An antibody Fv against a clan AA aspartic protease

The starting design was an antibody Fv that sat across strands, loops and a helix of a clan AA aspartic protease from unclassified Deltaproteobacteria. All structures were computed, and the binding changes reflect a model's assessment of each interface rather than measurements.

Target, possibly one domain of the protein: MVEMDGYVDRSTLTPFVRLKLISAMDEEIELSAIIDTGYNGEVILSENKIQEMGLEFLGTIDTELADGKIVELDLFRGRIKWFGRIQEVAVGASRSEDTLLGTLLLADCELDINFKDGWAKIEQLVSKT

Starting design: VH: EVKLVESGGGLVQPGGSLRLSCATSGFTSKSYLEAWVRQPPGKALEWLAFILSVGRLVTTDYSASVKGRFTISRDNSQSILYLQMNTLRAEDSATYYCARRDLLGPLLEYWGQGTLVTVSA VL: QVLMTQTPLSLPVSLGDQASISCRSSQSLQHRLGENMLEWYLQKPGQSPKLLIYKVSNRFSGVPDRFSGSGSGTDFTLKISRVEAEDLGVYYCFQSLRRPRTFGGGTKLEIK

A model of the two together, with the target as the first chain:
């Protein structure tokens, strides 16, 4: 089994993992991503980061906020290094500077977060064939 | 080979209904756009509706000409895209195509061969 | 809806001629973060449409380099440097930025 280590920012009680991304110019960038179990896509980046990385626009999808309002989410082509492999992901654009990691990337993983001790762990669960 | 295959076209009276199906075999990506496009005989292509999906995030959209009368949907377990057409009018007579583009990976786009819908008394 | 106007409606040519087809949109097709979402399709007689050009100027896989696209904002052009018999059919521009997505009215490329 393959593991990634994260952490909890104790001042905000926010769980993070370091996420390695690859720009459209093939440059590696590492960002601290919030582990966000409330986001059901793959990745959220700020508009500034998307522009700096030169990511390709894919389209717009509607999402529903907790209060029922429908909002648009612009999607961009991204690449990440995820458990030793480069894979393409859909990147949602945000006006916030926060980077979010969503549950679609966690679908085959076990997530452990210890807020008291300030650590997080993502373990990739390998499918049997 | 990956293929789209439409079915369900035919002759129907005004005010009637049809359900078109589009078999989408061989696609494994969870990030895609699938659409219905029609073309009346001798006329231009008209975009009707799409499903855009990124994992569990799903959006549908419709052209004004069919909104409220047509419903796009997908059975993911069978890999079938549907167009439910209600309250049909003579101007809905056309060849109906389904199309798919994967959003991630190499740019790949596929169209079916079309199914004819004729609305007449 | 975004109106897509193509000119000419019919374009008679001799084989080997250069052909030029114009597409004008009623609203800008440029996404606020940079790209123009304009595509070109060819529909040959009796066939389904086939993608030729995406994002203004990128040739789809298998499309010959005699096809080129240009433009930005609201004005776009498809050029064919030397028309061949296999290029005959109806060309459509298509915008994929704004909902609903829309096709142009088509341009028929045909022999004089």
């Amino acid at each position: 089994m393959v593991e990634m280590d994260g952490y909890v920012d104790r001042s905000t009680l926010t769980p993070f993992v370091r996420l390695k991304l690859i720009s459209a110019m093939d440059e590696e960038i590492e960002l601290s991503a919030i582990i966000d179990t409330g986001y059901n896509g793959e990745v959220i980046l700020s508009e500034n980061k998307i522009q700096e990385m030169g990511l390709e626009f894919l389209g717009t999808i509607d999402t529903e906020l907790a209060d029922g309002k429908i909002v648009e989410l612009d999607l961009f082509r991204g690449r990440i290094k995820w458990f030793g492999r480069i894979q393409e992901v859909a990147v949602g654009a945000s006006r916030s500077e926060d980077t979010l990691l969503g549950t679609l990337l966690l679908a085959d993983c076990e997530l452990d977060i210890n807020f008291k001790d300030g650590w997080a762990k993502i373990e990739q669960l390998v499918s049997k064939t | 080979e990956v293929k789209l295959v439409e079915s369900g076209g035919g002759l129907v009276q005004p005010g009637g209904s049809l359900r078109l199906s589009c078999a989408t075999s061989g696609f494994t990506s969870k990030s895609y756009l699938e659409a219905w496009v029609r073309q009346p005989p001798g006329k231009a292509l008209e975009w009707l509706a799409f499903i855009l999906s990124v994992g569990r995030l799903v959006t549908t959209d419709y052209s004004a000409s069919v909104k409220g009368r047509f419903t796009i949907s997908r059975d993911n377990s069978q890999s079938i895209l549907y167009l439910q057409m209600n309250t049909l009018r003579a101007e809905d007579s056309a060849t109906y195509y389904c199309a798919r583009r994967d959003l991630l990976g190499p740019l790949l786009e596929y169209w079916g061969q079309g199914t004819l819908v004729t609305v007449s008394a | 809806q975004v109106l897509m106007t193509q000119t000419p409606l019919s374009l008679p040519v001799s084989l080997g001629d250069q052909a030029s087809i114009s597409c004008r949109s009623s609203q800008s097709l440029q996404h606020r973060l940079g790209e123009n979402m304009l595509e070109w399709y060819l529909q040959k007689p009796g066939q389904s449409p086939k993608l030729l050009i995406y994002k203004v100027s990128n040739r789809f896989s298998g499309v010959p380099d005699r096809f080129s696209g240009s433009g930005s904002g609201t004005d776009f052009t498809l050029k064919i440097s030397r028309v061949e018999a296999e290029d005959l059919g109806v060309y459509y521009c298509f915008q994929s930025l704004r909902r609903p997505r829309t096709f142009g009215g088509g341009t028929k490329l045909e022999i004089k």

Numbering runs sequentially along each chain; binder residues are marked heavy or light, and all others are the target's. Heavy CDR-H2 covered target Ile61, while CDR-H3 met target Arg77, Glu88 and Val89. Light CDR-L1 surrounded target Phe57, and light Arg32, Lys55 and Arg99 paired with acidic side chains. Each step was built on, and compared with, the best design so far.

Binding with heavy V54T and light L97F was predicted to hold, so the start was retained. The more polar heavy Thr54 kept target Ile61 but lost Leu75, and light Phe97 found no steady partner. The pose shifted, and new contacts around target Asp62 may have compensated.

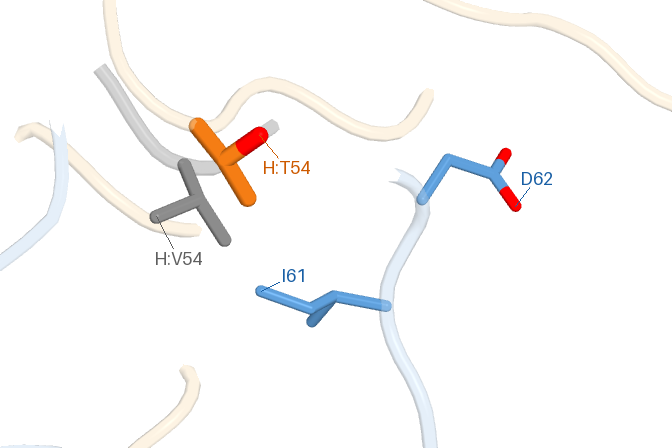
Heavy V54T near target Ile61 and Asp62, the old binder laid onto the new pose, with the old side chain gray, the new one orange and target residues blue. Here and below, any dashes link polar atoms that lie close in one sampled model; the discussion ignores those that don't recur across predictions.

Scoring heavy L103K and light R99L suggested far poorer predicted binding. Light Arg99 had formed a salt bridge with target Asp62 and a hydrogen bond to the Thr60 backbone; a leucine side chain can do neither. The pose also moved, and heavy CDR-H3 lost its backbone bonds to target Arg77 and Glu88.

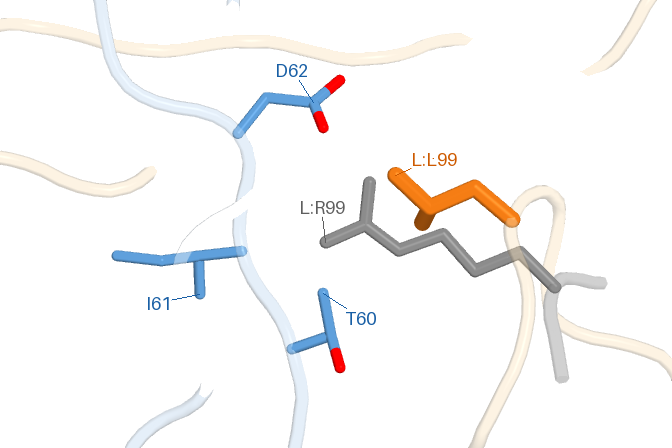
Light R99L beside target Thr60, Ile61 and Asp62.

For heavy L104I and light H31T/R32N, the prediction was reduced binding. Heavy Ile104 touched more of the target, adding Glu88 and Ala90 to Val89. However, light Thr31 lost the hydrogen bond to target Asp74, and neutral light Asn32 lost the salt bridges to Glu47 and Asp74, which probably outweighed that gain.

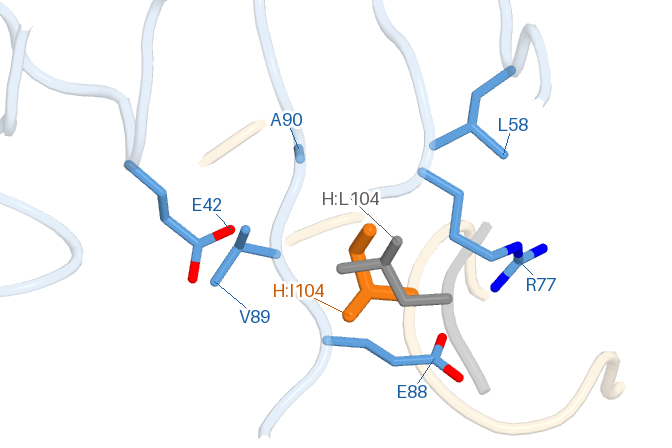
Heavy L104I near target Glu88, Val89 and Ala90.

The variant with heavy T59A and light L33W had lower predicted affinity. Heavy Ala59, lacking threonine's hydroxyl, gave up the bond to the target Asp62 backbone and the contact with Ile61. Light Trp33 reached beyond target Phe76 to Glu47 and Gln51, but any benefit was evidently insufficient.

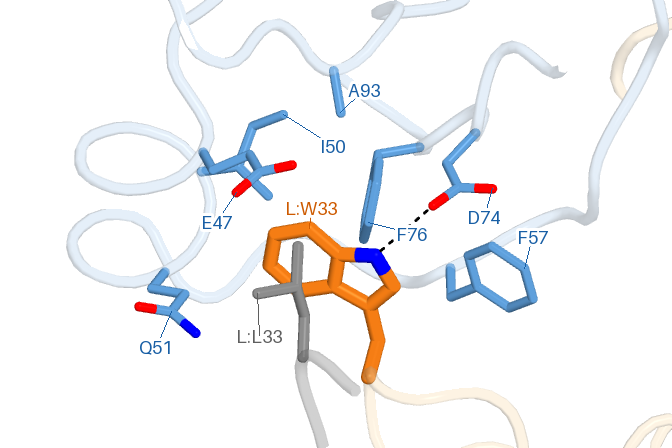
Light L33W among target Glu47, Gln51 and Phe76.

After heavy V58D/L104V, the binder was expected to hold the target more loosely. Heavy Val104 kept target Val89 and added Ala90, while heavy position 58 still only grazed Ile61 and Asp62. The contacts offered no clear explanation, though a new negative charge near target Asp62 may have been unwelcome.

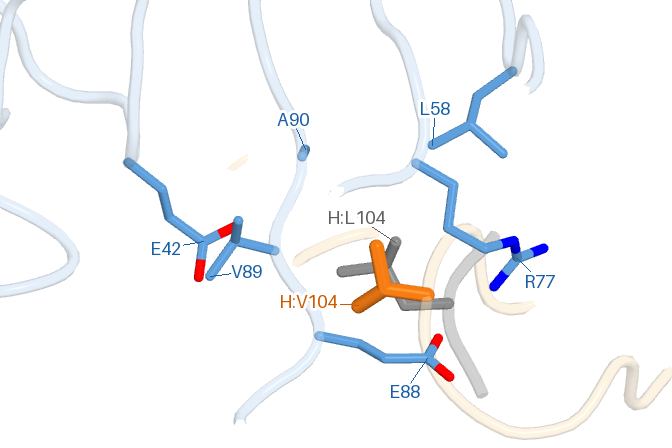
Heavy L104V near target Val89 and Ala90.

Binding with heavy L103R and light E35P/R99K was predicted to worsen. In a shifted pose, heavy Arg103 traded the bond to target Arg77 for a salt bridge with Glu42 and a bond to the Glu88 backbone. Light Lys99 kept the pairing with target Asp62, but it and light Pro35 lost their bonds to the target backbone, at Thr60 and Phe57 respectively.

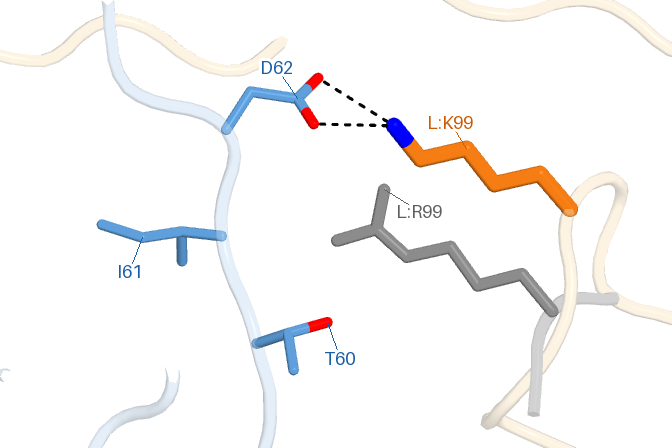
Light R99K beside target Thr60 and Asp62.

Scoring heavy L103S and light E35V pointed to poorer predicted binding. Heavy Ser103 lost the backbone bond to target Arg77, and the pose moved. Light Val35, short and nonpolar, neither lay against target Glu56 nor bonded to the Phe57 backbone as glutamate had.

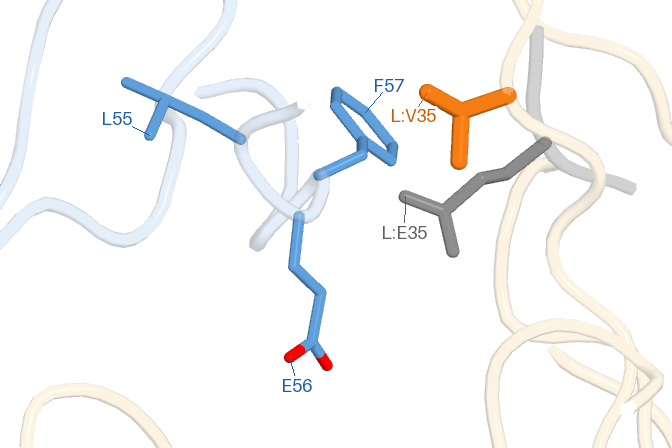
Light E35V near target Leu55, Glu56 and Phe57.

For heavy V58L and light H31Y, the predicted call was little change, and the start remained the best design so far. Heavy Leu58 stayed peripheral. Light Tyr31 preserved histidine's bond to target Asp74 and extended to Phe76, but light Leu33 lost Phe76, so the contact essentially changed hands.

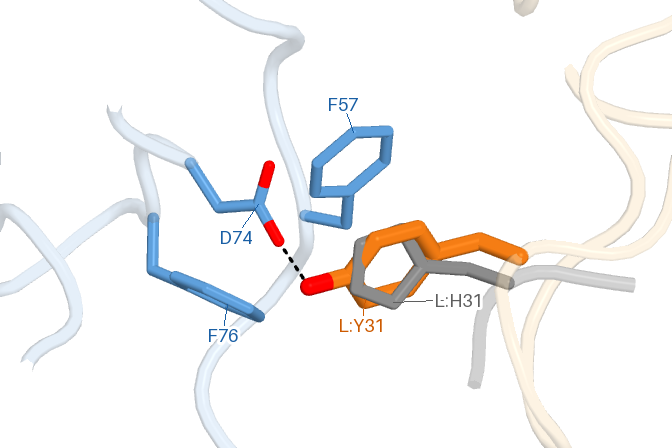
Light H31Y among target Phe57, Asp74 and Phe76.

The variant with heavy T59H and light L97I came out lower in predicted affinity. Light Ile97 settled against target Phe57, which leucine had only brushed. Heavy His59 still touched target Asp62 but, like alanine, lost its backbone bond and Ile61, suggesting that a small hydroxyl side chain suited this spot.

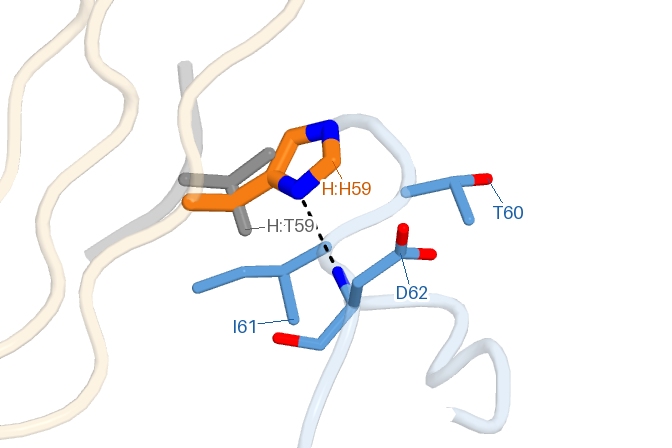
Heavy T59H beside target Ile61 and Asp62.

After heavy L52I/L104W/G105L, the modelled grip was about as tight as before, and the edits were not kept. Heavy Trp104 lay against target Arg77 and Glu88 instead of Val89, heavy Leu105 lost glycine's backbone bonds, and heavy Ile52 left target Ile61. The pose rearranged, with new bonds to target Glu88 and Glu42 perhaps offsetting the losses.

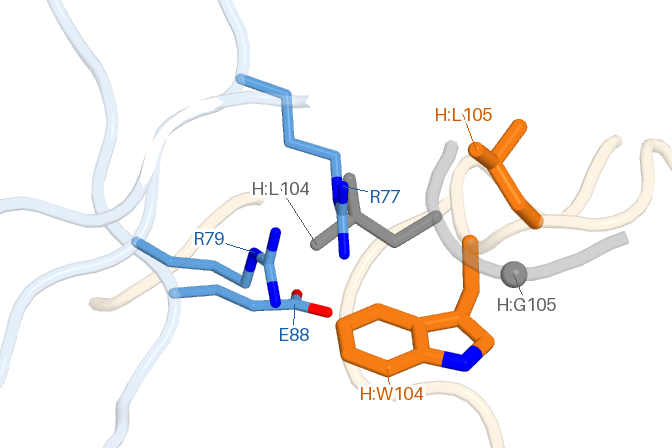
Heavy L104W/G105L near target Arg77 and Glu88, the old binder laid onto the new pose.

Binding with heavy L104F and light E35Q was predicted to improve, and both edits were carried forward. Where leucine had met only target Val89, the broad ring of heavy Phe104 spanned Leu58, Arg77, Glu88, Val89 and Ala90. Light Gln35 removed a negative charge beside target Glu56, and its amide bonded to the backbone of Leu55 as well as Phe57. Either edit could have driven the gain.

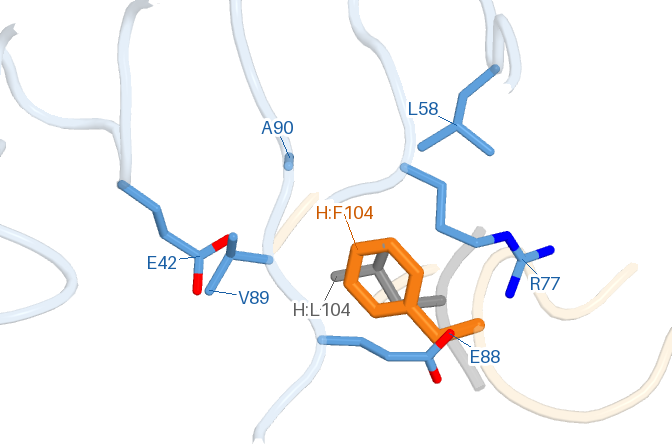
Heavy L104F among target Leu58, Arg77, Glu88, Val89 and Ala90.

Scoring heavy L57Q and light Q35F/L97W suggested poorer predicted binding than the new best design so far. Heavy Gln57 kept target Ile61 but lost Gly41, and light Trp97 stayed on Phe57. Light Phe35 reached target Phe76 but surrendered glutamine's backbone bonds, a likely cost.

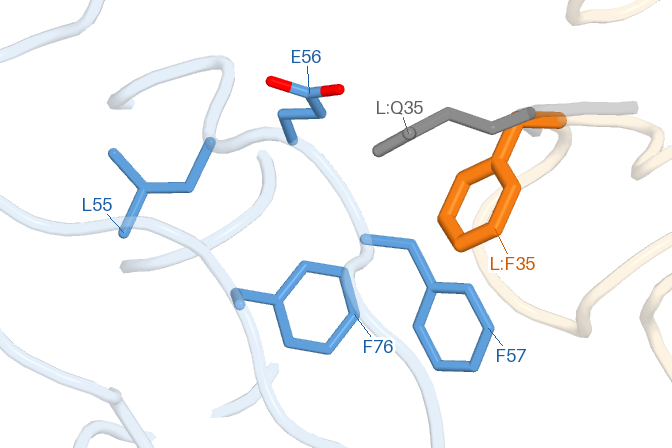
Light Q35F near target Leu55, Phe57 and Phe76.

For heavy F104T and light H31F/R32Y, the prediction was essentially unchanged binding, and nothing was adopted. Heavy Thr104 lost the ring's contacts, while the light edits gave up their polar links to target Glu47 and Asp74. Both new aromatics lay against target Phe76 in a shifted pose, which may have made up the difference.

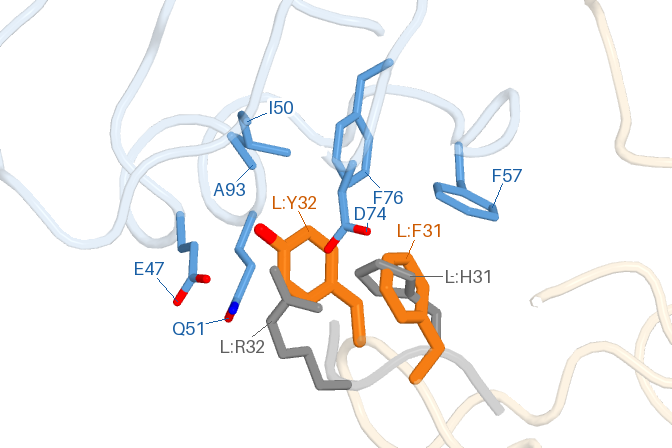
Light H31F/R32Y near target Glu47, Gln51, Phe57, Asp74 and Phe76.

The variant with heavy L52D/F104M had lower predicted affinity. Heavy Met104 covered much of the same patch as phenylalanine, though it met target Arg77 only through a backbone bond. Heavy Asp52 put a charge against hydrophobic target Ile61, plausibly a poor match, and heavy Gln-free CDR-H2 neighbours Leu57 and Thr59 lost that residue as the pose moved.

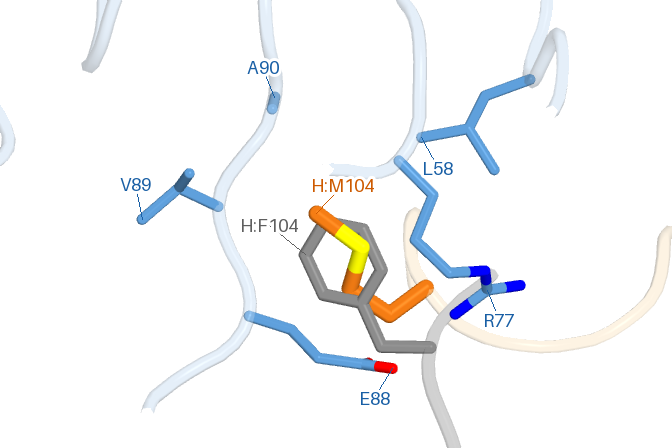
Heavy F104M among target Leu58, Arg77, Glu88 and Val89.

After heavy L52M/L57Q and light R101H, the binder was predicted to hold on more tightly, and these edits were carried forward. Flexible heavy Met52 rested on target Ile61, which leucine had by then only skimmed; heavy Gln57 stayed there and heavy Val54 joined them. Light His101 made no steady contact, while heavy Arg101 gained a bond to the target Leu58 backbone. Fuller cover of target Ile61 may have helped, despite lost backbone bonds from heavy Leu103 and Gly105.

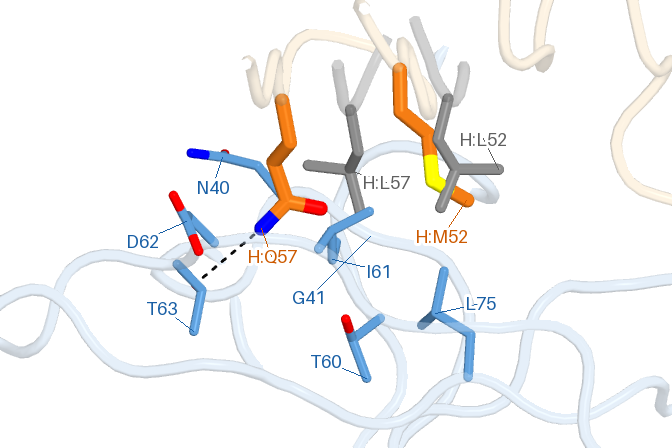
Heavy L52M/L57Q around target Gly41, Thr60 and Ile61.

Binding with heavy R101L/L103G and light L33R was predicted to worsen sharply. The heavy edits removed both the hydrogen bond and the hydrophobic contact at target Leu58, and heavy Phe104 lost Arg77. Light Arg33 stayed on target Phe76 but exchanged nonpolar Ile50 for Gln51. These edits were dropped.

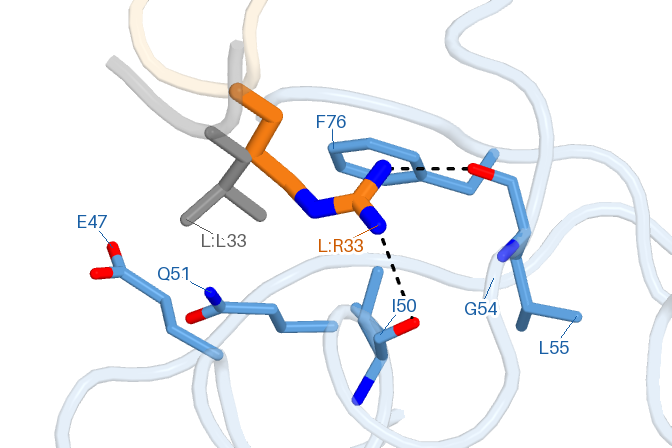
Light L33R among target Ile50, Gln51 and Phe76.

The best design overall carried heavy L52M/L57Q/L104F and light E35Q/R101H. It had a confidently modelled interface and far better predicted binding than the start.

Final design: VH: EVKLVESGGGLVQPGGSLRLSCATSGFTSKSYLEAWVRQPPGKALEWLAFIMSVGRQVTTDYSASVKGRFTISRDNSQSILYLQMNTLRAEDSATYYCARRDLFGPLLEYWGQGTLVTVSA VL: QVLMTQTPLSLPVSLGDQASISCRSSQSLQHRLGQNMLEWYLQKPGQSPKLLIYKVSNRFSGVPDRFSGSGSGTDFTLKISRVEAEDLGVYYCFQSLRRPHTFGGGTKLEIK

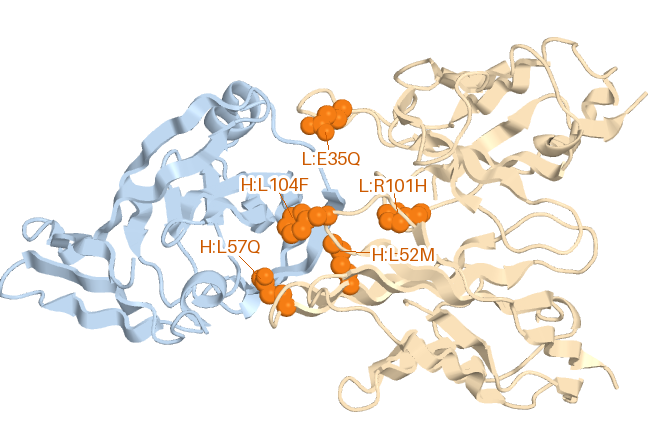
The whole final complex, with the target pale blue, the binder pale orange and side chains that differ from the start as orange spheres.

Because edits always came in groups, the preferences at single positions are inferences. The predictions favored nonpolar cover of the target's hydrophobic patches: heavy Met52 and Val54 on Ile61, heavy Leu103 on Leu58, heavy Phe104 across Leu58 and Val89, and light Leu33 on Ile50 and Phe76. They also favored hydrogen bonds to the exposed target backbone from Leu55 to Asp62, supplied by light Gln35, Lys55 and Arg99 and heavy Thr59 and Arg101. Positive charges at light 32, 55 and 99 suited the surrounding acids, although aromatics at light 31 and 32 were tolerated in one rearranged pose.

The predictions argued against nonpolar side chains at light 35, acids at heavy 52 or 58, and replacing heavy Thr59, heavy Leu103, light Leu33 or light Arg99. Extra contact seldom appeared to pay when it came with the loss of a hydrogen bond or salt bridge.